Student: The target is a bacterial transcription regulator, a PadR N-terminal domain-containing protein.

Its sequence is: MTQRHGFIGEFEQMVLLAVLQLGTAAYGPDISDELEQKANRRVSRGALYSSLDRLKHKGFLRWEIEGATSERGGHPKRRFEVTPAGLKALRAAHQALANLTAGLEEVLG

The starting antibody Fv, numbered sequentially along each chain, is: VH: EVQLQQSGAELVKPGASVKLSCTASGFDLTETWIHWVKQRPEKGLEWIGRILPILGIIKYDPKFQDKATITADTSSNTAYLQLSSLTSEDTAVYYCAGQYFDRLAYWGQGTTLTVSS VL: DIQMTQSPASLSASVGETVTITCRASGNIRNFLAWYQQKQGKSPQLLVYNAASLADGVPSRFSGSGSGTQYSLKINSLQPEDFGSYYCQHTLYAPWTFGGGTKLEIK

Modelled complex:
Amino acid sequence: MTQRHGFIGEFEQMVLLAVLQLGTAAYGPDISDELEQKANRRVSRGALYSSLDRLKHKGFLRWEIEGATSERGGHPKRRFEVTPAGLKALRAAHQALANLTAGLEEVLG
Amino acid sequence: EVQLQQSGAELVKPGASVKLSCTASGFDLTETWIHWVKQRPEKGLEWIGRILPILGIIKYDPKFQDKATITADTSSNTAYLQLSSLTSEDTAVYYCAGQYFDRLAYWGQGTTLTVSS
Amino acid sequence: DIQMTQSPASLSASVGETVTITCRASGNIRNFLAWYQQKQGKSPQLLVYNAASLADGVPSRFSGSGSGTQYSLKINSLQPEDFGSYYCQHTLYAPWTFGGGTKLEIK
């Protein structure tokens, strides 16, 4: 017997947060830089894209292809966005952590 | 068919409050950022703020923060813009618009508000 | 907050002409710029997003370009239905401010 509650793992939460921090500018390389700069997490390209694909499969992310044009140049790239379902799951995880850490300020800071 | 239907024109007195509505059909408003935009007569567009109804997350342009209150009712698929302490400066057309990624892809027809003694 | 300066404020042109409208941001908006068309008495409609991508159903005579703080909307071979007002908007972060608009009129 199993019960699913919209679980997202620690790294998945960090990926979703990185996408949110980047706003409308969430491309793969930028997500990687955000994780390194804000969370001190160096992540291989393969591991990052595997997590992005898993989050999309769970319905917590979506993406669109943003292509090069004659006016702009460059290569097509994926732009990521946290879905409303992903936001809901992330808020639940954040609240659960807040509840478990309440009153522990002396130990945790 | 995706549509945003706004409430009808309003004529109100200075100092009053008004609540404008924006009802979605053909999509779930609760899972969409809904923006509000002001356009005074023969003036340009001004961004007021936005709401993500499923989570109640709201952002305002600071210049509207004490004037506007954005809410939503998920059961009726409707977003609201409430304007308080009305003055002649609030006379305008007010649009709601639905966000898709980095743009306002869906627009309501606008509601004309006239503030007159 | 980012301010958007749009020029010209008004423009007269004939059917068949090519016109360009420009928009300058007070800071780098990384191509997060949209263009809207508003015909008299109607709501705005999306034309271009992400600086250069055309919205569905928009004729190819419209094109967007630019980067950094400088962006343009070009309309080739103007048609009668193209007259109206045009607005740029940055969409990098809230507030999603608009340019002042350009009224395009028949000469």

All structures and outcomes here are computed predictions, unchecked by experiment.

What's the binding verdict on heavy L52I with light F32L?

Tutor: Favorable: predicted binding is stronger, and this variant becomes the current lead. Heavy position 52 has no lasting target contact either way. Light Phe32 rests against target Thr24, Tyr27 and Arg79, whereas the smaller leucine only grazes those and Ala25. The contacts don't explain the gain.

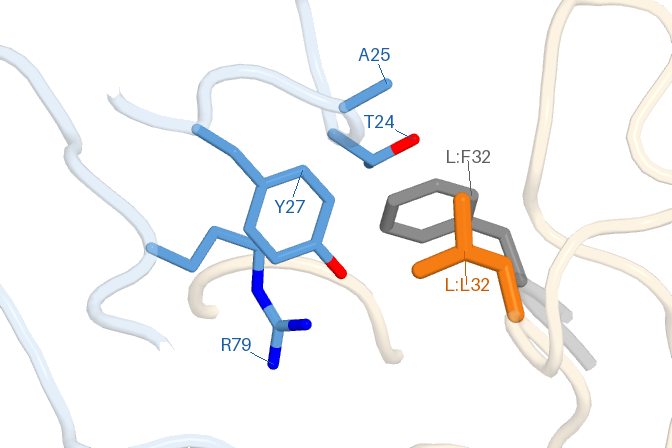
Light F32L beside target Thr24, Ala25, Tyr27 and Arg79, with the old side chain gray, the new one orange and target residues blue. The close-ups each come from a single predicted structure, whose polar contacts are dashed; the description keeps to bonds found in a majority of the models.

Student: Does combining heavy L55I, Y100F and R103L sacrifice binding strength?

Tutor: Yes, predicted strength falls sharply, and no reliable pose emerges. Heavy Leu55 and Tyr100 only brush the target in the lead, but heavy Arg103 forms a salt bridge with target Glu64. Losing that charge pair is a plausible cause, though it isn't isolated.

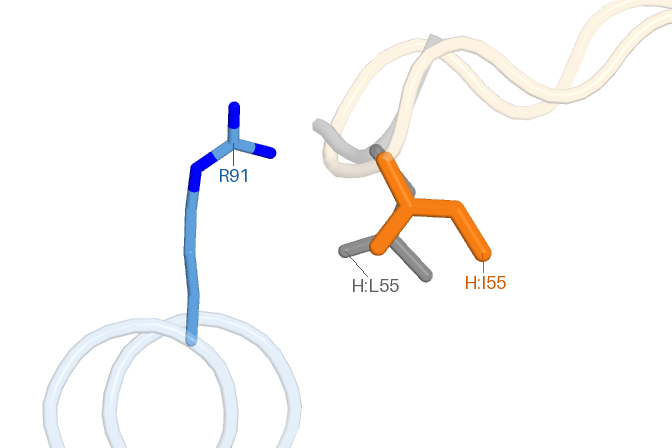
Heavy L55I beside target Arg91.

Student: Would heavy I54R, F101W and D102S strengthen the binder's grip?

Tutor: No, the modelled grip is far weaker, with no dependable placement. In the lead, heavy Ile54 lies against target Leu87 and Lys88, heavy Phe101 against target Arg62, Trp63, Glu64 and Glu81, and heavy Asp102 pairs with target Arg79. Arginine might be repelled by that lysine, or tryptophan might be too bulky.

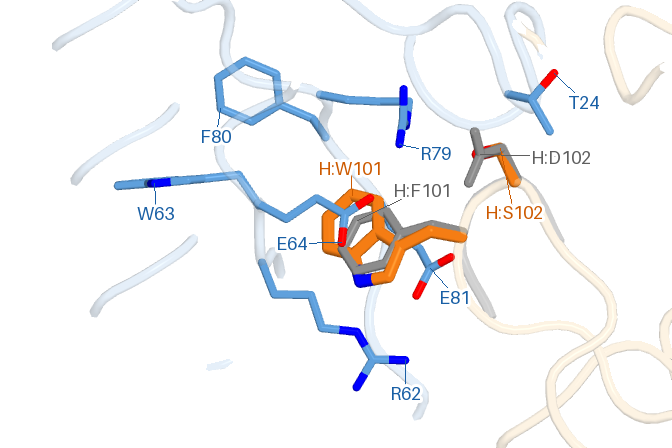
Heavy F101W and D102S among target Thr24, Arg62, Trp63, Glu64, Arg79 and Glu81.

Student: What's the verdict on heavy F101N with light S53L?

Tutor: Unfavorable: much weaker predicted binding, and an uncertain pose. Light Ser53 only skims target Gly67, so suspicion falls on heavy Phe101. A small polar asparagine probably cannot replace a ring spread across the target's strands.

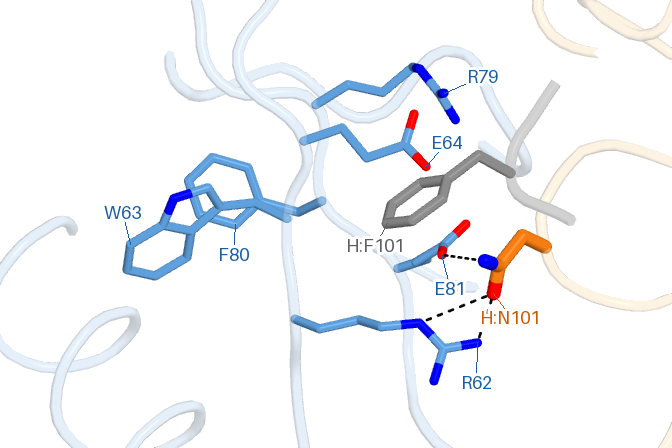
Heavy F101N beside target Arg62, Trp63, Glu64 and Glu81.

Student: Does heavy D102S alone sacrifice strength?

Tutor: No, predicted strength is preserved, and the lead stays. Serine keeps the contact with target Thr24 and loses the salt bridge to target Arg79. Possibly offsetting that, two like-charge pairings disappear: heavy Asp102 with target Glu64, and heavy Arg103 with target Arg79. This points toward heavy I54R or F101W in the earlier triple.

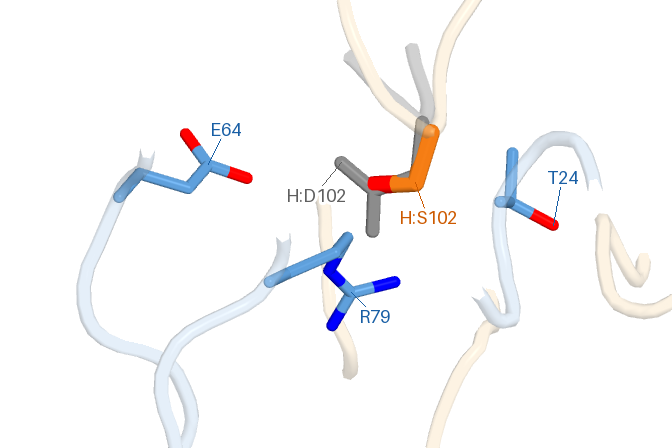
Heavy D102S beside target Thr24, Glu64 and Arg79.

Student: Would light S53N tighten the grip?

Tutor: No, computed binding stays roughly where it was, so serine remains. Both small polar side chains just skim target Gly67.

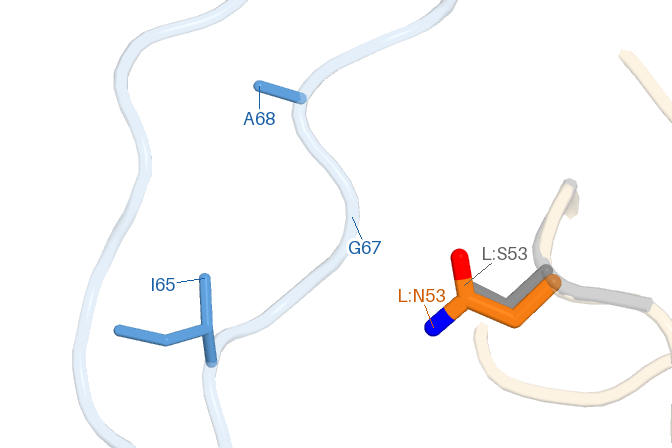
Light S53N near target Ile65, Gly67 and Ala68.

Student: How does binding fare with heavy I54D and L55D plus light W96Y?

Tutor: Unfavorably: it is predicted to be far weaker, without a settled pose. The aspartates put charge where heavy Ile54 and Leu55 offer nonpolar surface to the target helix bearing Leu87, Lys88 and Arg91. That may be costly, as may shrinking light Trp96, which leans on target Thr24.

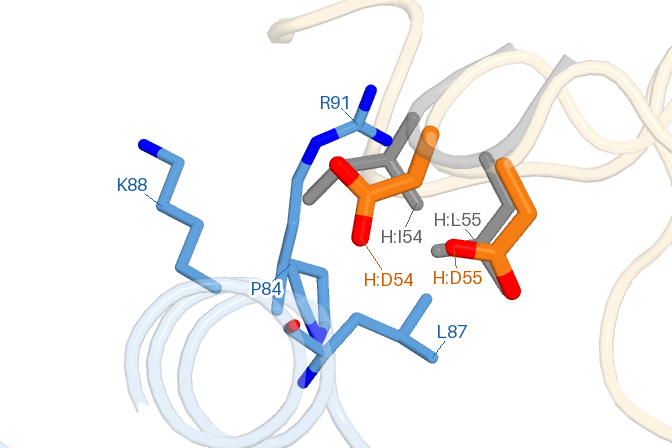
Heavy I54D and L55D near target Pro84, Leu87, Lys88 and Arg91.

Student: Does heavy E31V cost any strength?

Tutor: No, predicted strength improves greatly, making this the current lead. Heavy Glu31 meets only target Pro84, while valine also nestles against Leu87 and Lys88. A compact nonpolar side chain seems to suit this helix face. Heavy Asp28 also gains a salt bridge to target Lys88, which may contribute.

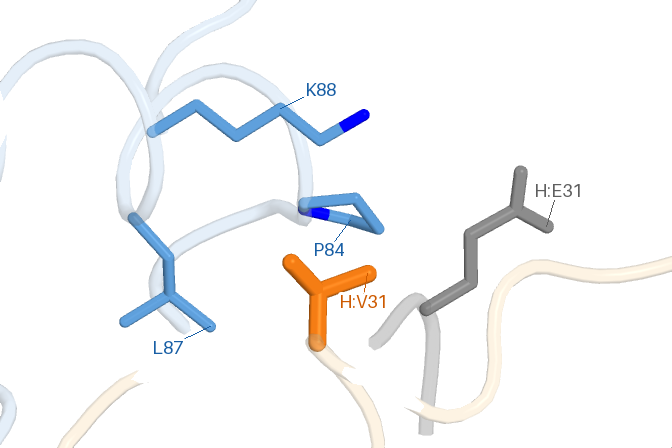
Heavy E31V beside target Pro84, Leu87 and Lys88.

Student: Would heavy D28E and Y100D with light T91S strengthen binding?

Tutor: No, modelled binding hardly moves, and the lead stands. Heavy Glu28 keeps the bridge to target Lys88, and light Ser91 keeps the backbone hydrogen bond to target Thr24. Heavy Asp100 trades tyrosine's packing against target Arg62 for a salt bridge, but sits near the target's negative Glu81, perhaps cancelling the benefit.

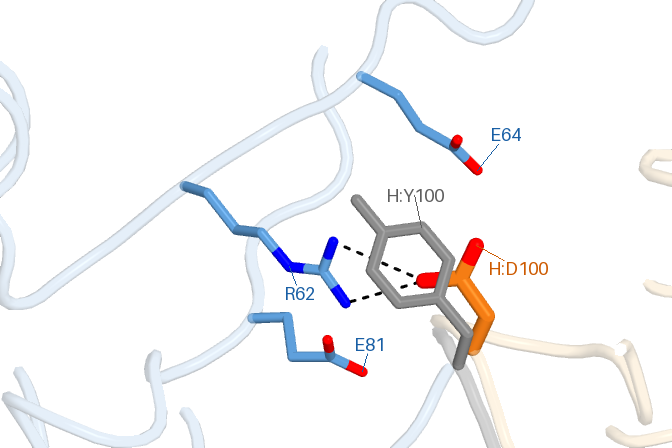
Heavy Y100D beside target Arg62, Glu64 and Glu81.

Student: What's the verdict on heavy I54S with light L32W and T91P?

Tutor: Unfavorable: far weaker predicted binding, with no trustworthy pose. Serine would offer the helix less surface than heavy Ile54. Tryptophan could crowd target Thr24, Ala25 and Arg79, where light Leu32 now sits snugly. Proline could disturb light Thr91's backbone bond to target Thr24. Any of these might be responsible.

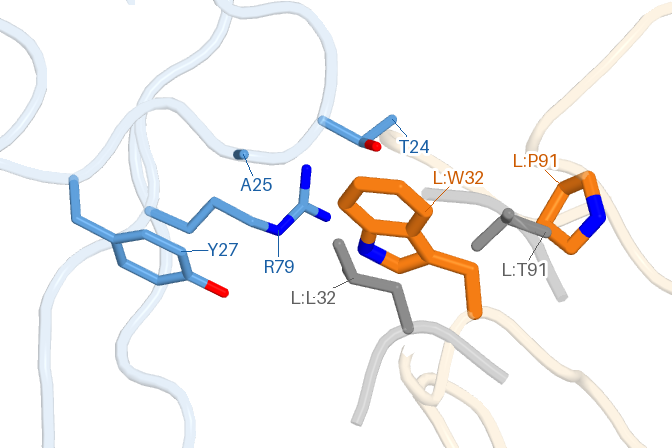
Light L32W and T91P beside target Thr24, Ala25, Tyr27 and Arg79.

Student: Does heavy R103L with light L92H sacrifice strength?

Tutor: Yes, a large loss is predicted, and the placement is unreliable. Both variants containing heavy R103L fare badly, suggesting that the bridge to target Glu64 matters. However, histidine could also upset light Leu92's backbone hydrogen bond to target Thr24.

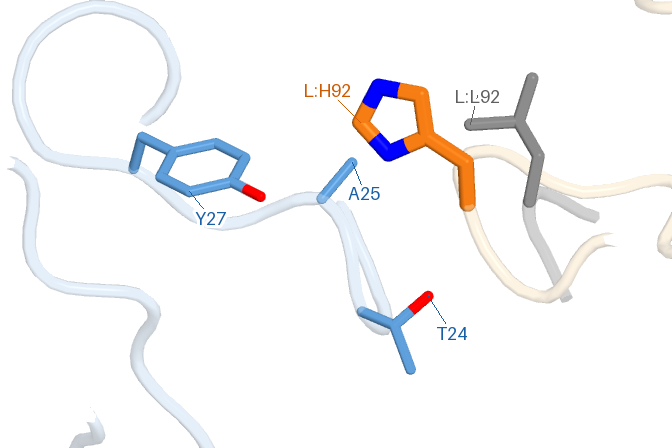
Light L92H near target Thr24, Ala25 and Tyr27.

Student: Would heavy D28E, T30E and L55F improve the grip?

Tutor: Yes, they strengthen predicted binding, and all three enter the current lead. Heavy Leu55 only grazes target Leu87, whereas phenylalanine lies against both Leu87 and Arg91. Heavy Glu30 brushes target Lys88, where threonine has no stable contact, and heavy Glu28 retains its bridge to that lysine. The ring's broader packing is an appealing explanation, but no variant isolates it.

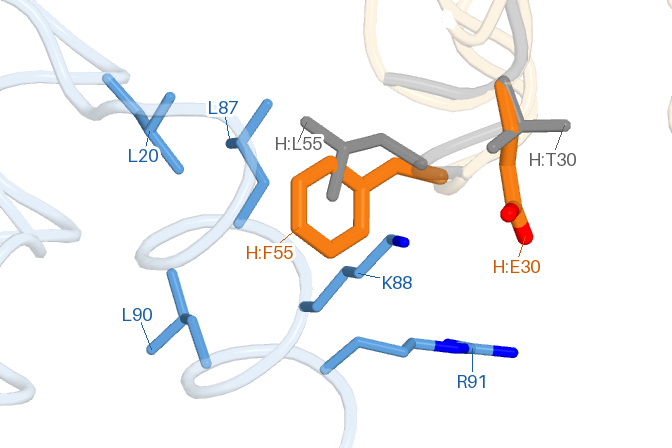
Heavy L55F and T30E among target Leu20, Leu87, Lys88, Leu90 and Arg91.

Student: How do heavy E30N, V31F and I54E come out?

Tutor: Unfavorably: computed binding is much weaker. Heavy Asn30 loses the faint touch on target Lys88, while heavy Phe31 meets the same residues as valine. Heavy Glu54 gains a salt bridge and a backbone hydrogen bond with target Arg91, but gives up isoleucine's packing against Leu87 and Lys88. Charge pairing may be a poor substitute there, though the bulkier phenylalanine could also hurt.

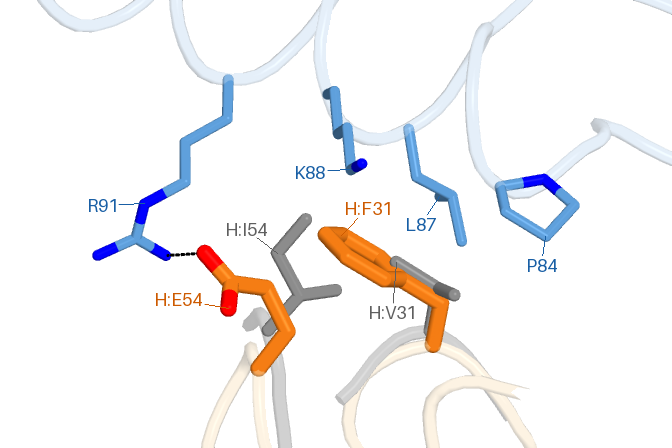
Heavy V31F and I54E beside target Pro84, Leu87, Lys88 and Arg91.

Student: Does light Y93R give up any strength?

Tutor: No, strength is expected to hold, and the lead is unchanged. Neither tyrosine nor arginine makes a lasting contact with the target.

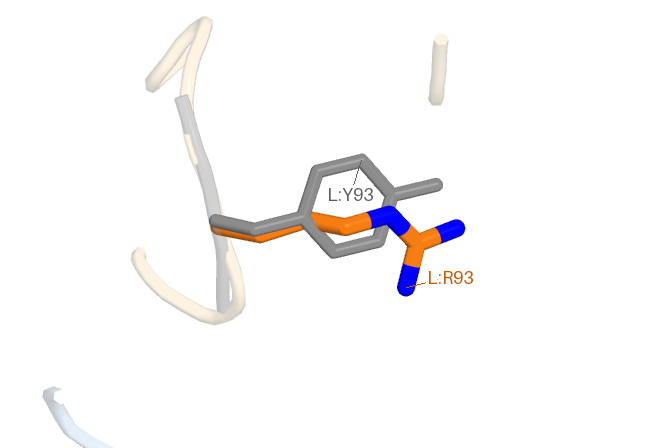
Light Y93R, with no target residue close enough to draw.

Student: Would heavy E30L and D102S with light N28R strengthen the grip?

Tutor: No, predicted binding stays about level, so none is kept. Light Arg28 forms a salt bridge with target Glu71, where asparagine has no stable contact, and light Asn50 gains a hydrogen bond to target Glu64. Heavy Ser102 again sheds both the bridge to target Arg79 and the like-charge pairings. Heavy Leu30 merely skims target Lys88 and Arg91. These changes may balance, or each may matter little.

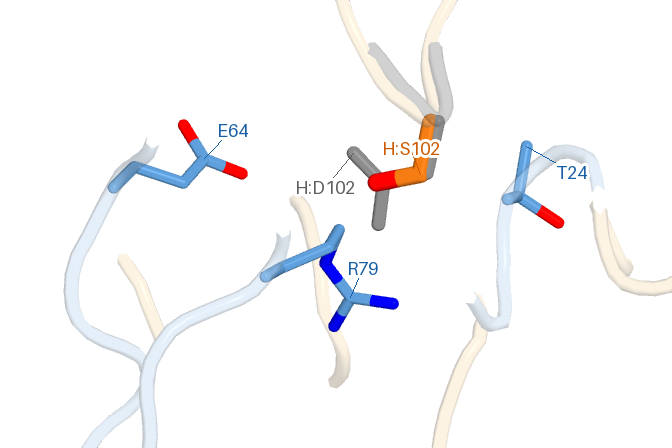
Heavy D102S near target Thr24, Glu64 and Arg79.

Student: What's the binding verdict on heavy Y100D alone?

Tutor: Indifferent: no real change is predicted, and tyrosine stays. The mutation again replaces packing against target Arg62 with a salt bridge, and repulsion from target Glu81 plausibly offsets the attraction.

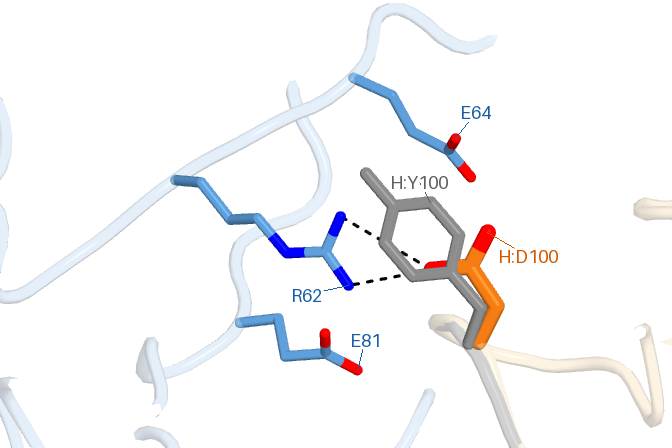
Heavy Y100D near target Arg62, Glu64 and Glu81.

Student: Which design is best overall?

Tutor: The current lead, carrying heavy D28E, T30E, E31V, L52I and L55F with light F32L. Its predicted binding is far stronger than the starting design's, and its interface is modelled with confidence.

Its sequence is: VH: EVQLQQSGAELVKPGASVKLSCTASGFELEVTWIHWVKQRPEKGLEWIGRIIPIFGIIKYDPKFQDKATITADTSSNTAYLQLSSLTSEDTAVYYCAGQYFDRLAYWGQGTTLTVSS VL: DIQMTQSPASLSASVGETVTITCRASGNIRNLLAWYQQKQGKSPQLLVYNAASLADGVPSRFSGSGSGTQYSLKINSLQPEDFGSYYCQHTLYAPWTFGGGTKLEIK

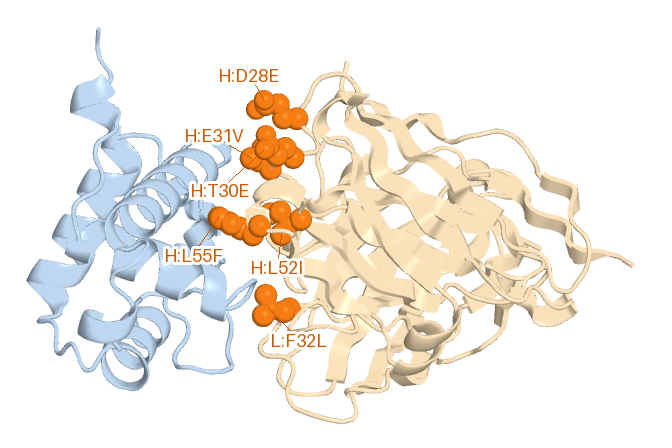
The whole final complex, target pale blue and binder pale orange, with side chains that differ from the start as orange spheres.

Student: So what does this target want from a binder?

Tutor: Along the target helix from Pro84 to Arg91, the predictions favor nonpolar side chains: heavy Val31, Ile54 and Phe55, with an acidic heavy residue 28 pairing with target Lys88. Valine has the cleanest evidence, since it wins as a single mutation.

On the target's strands, they favor aromatic heavy Phe101 and positive heavy Arg103 opposite target Glu64. Around target Thr24, the best model has packing from light Leu32 and Trp96 and backbone hydrogen bonds from light Thr91 and Leu92. Light Arg30 adds a salt bridge to target Asp30. Heavy positions 100 and 102 and light positions 53 and 93 tolerate the single mutations tried.

The predictions argue against polar or charged residues at heavy position 54 and against replacing heavy Phe101 or Arg103, although those warnings all come from combined mutations. They also give no reason to trade nonpolar packing for an extra salt bridge.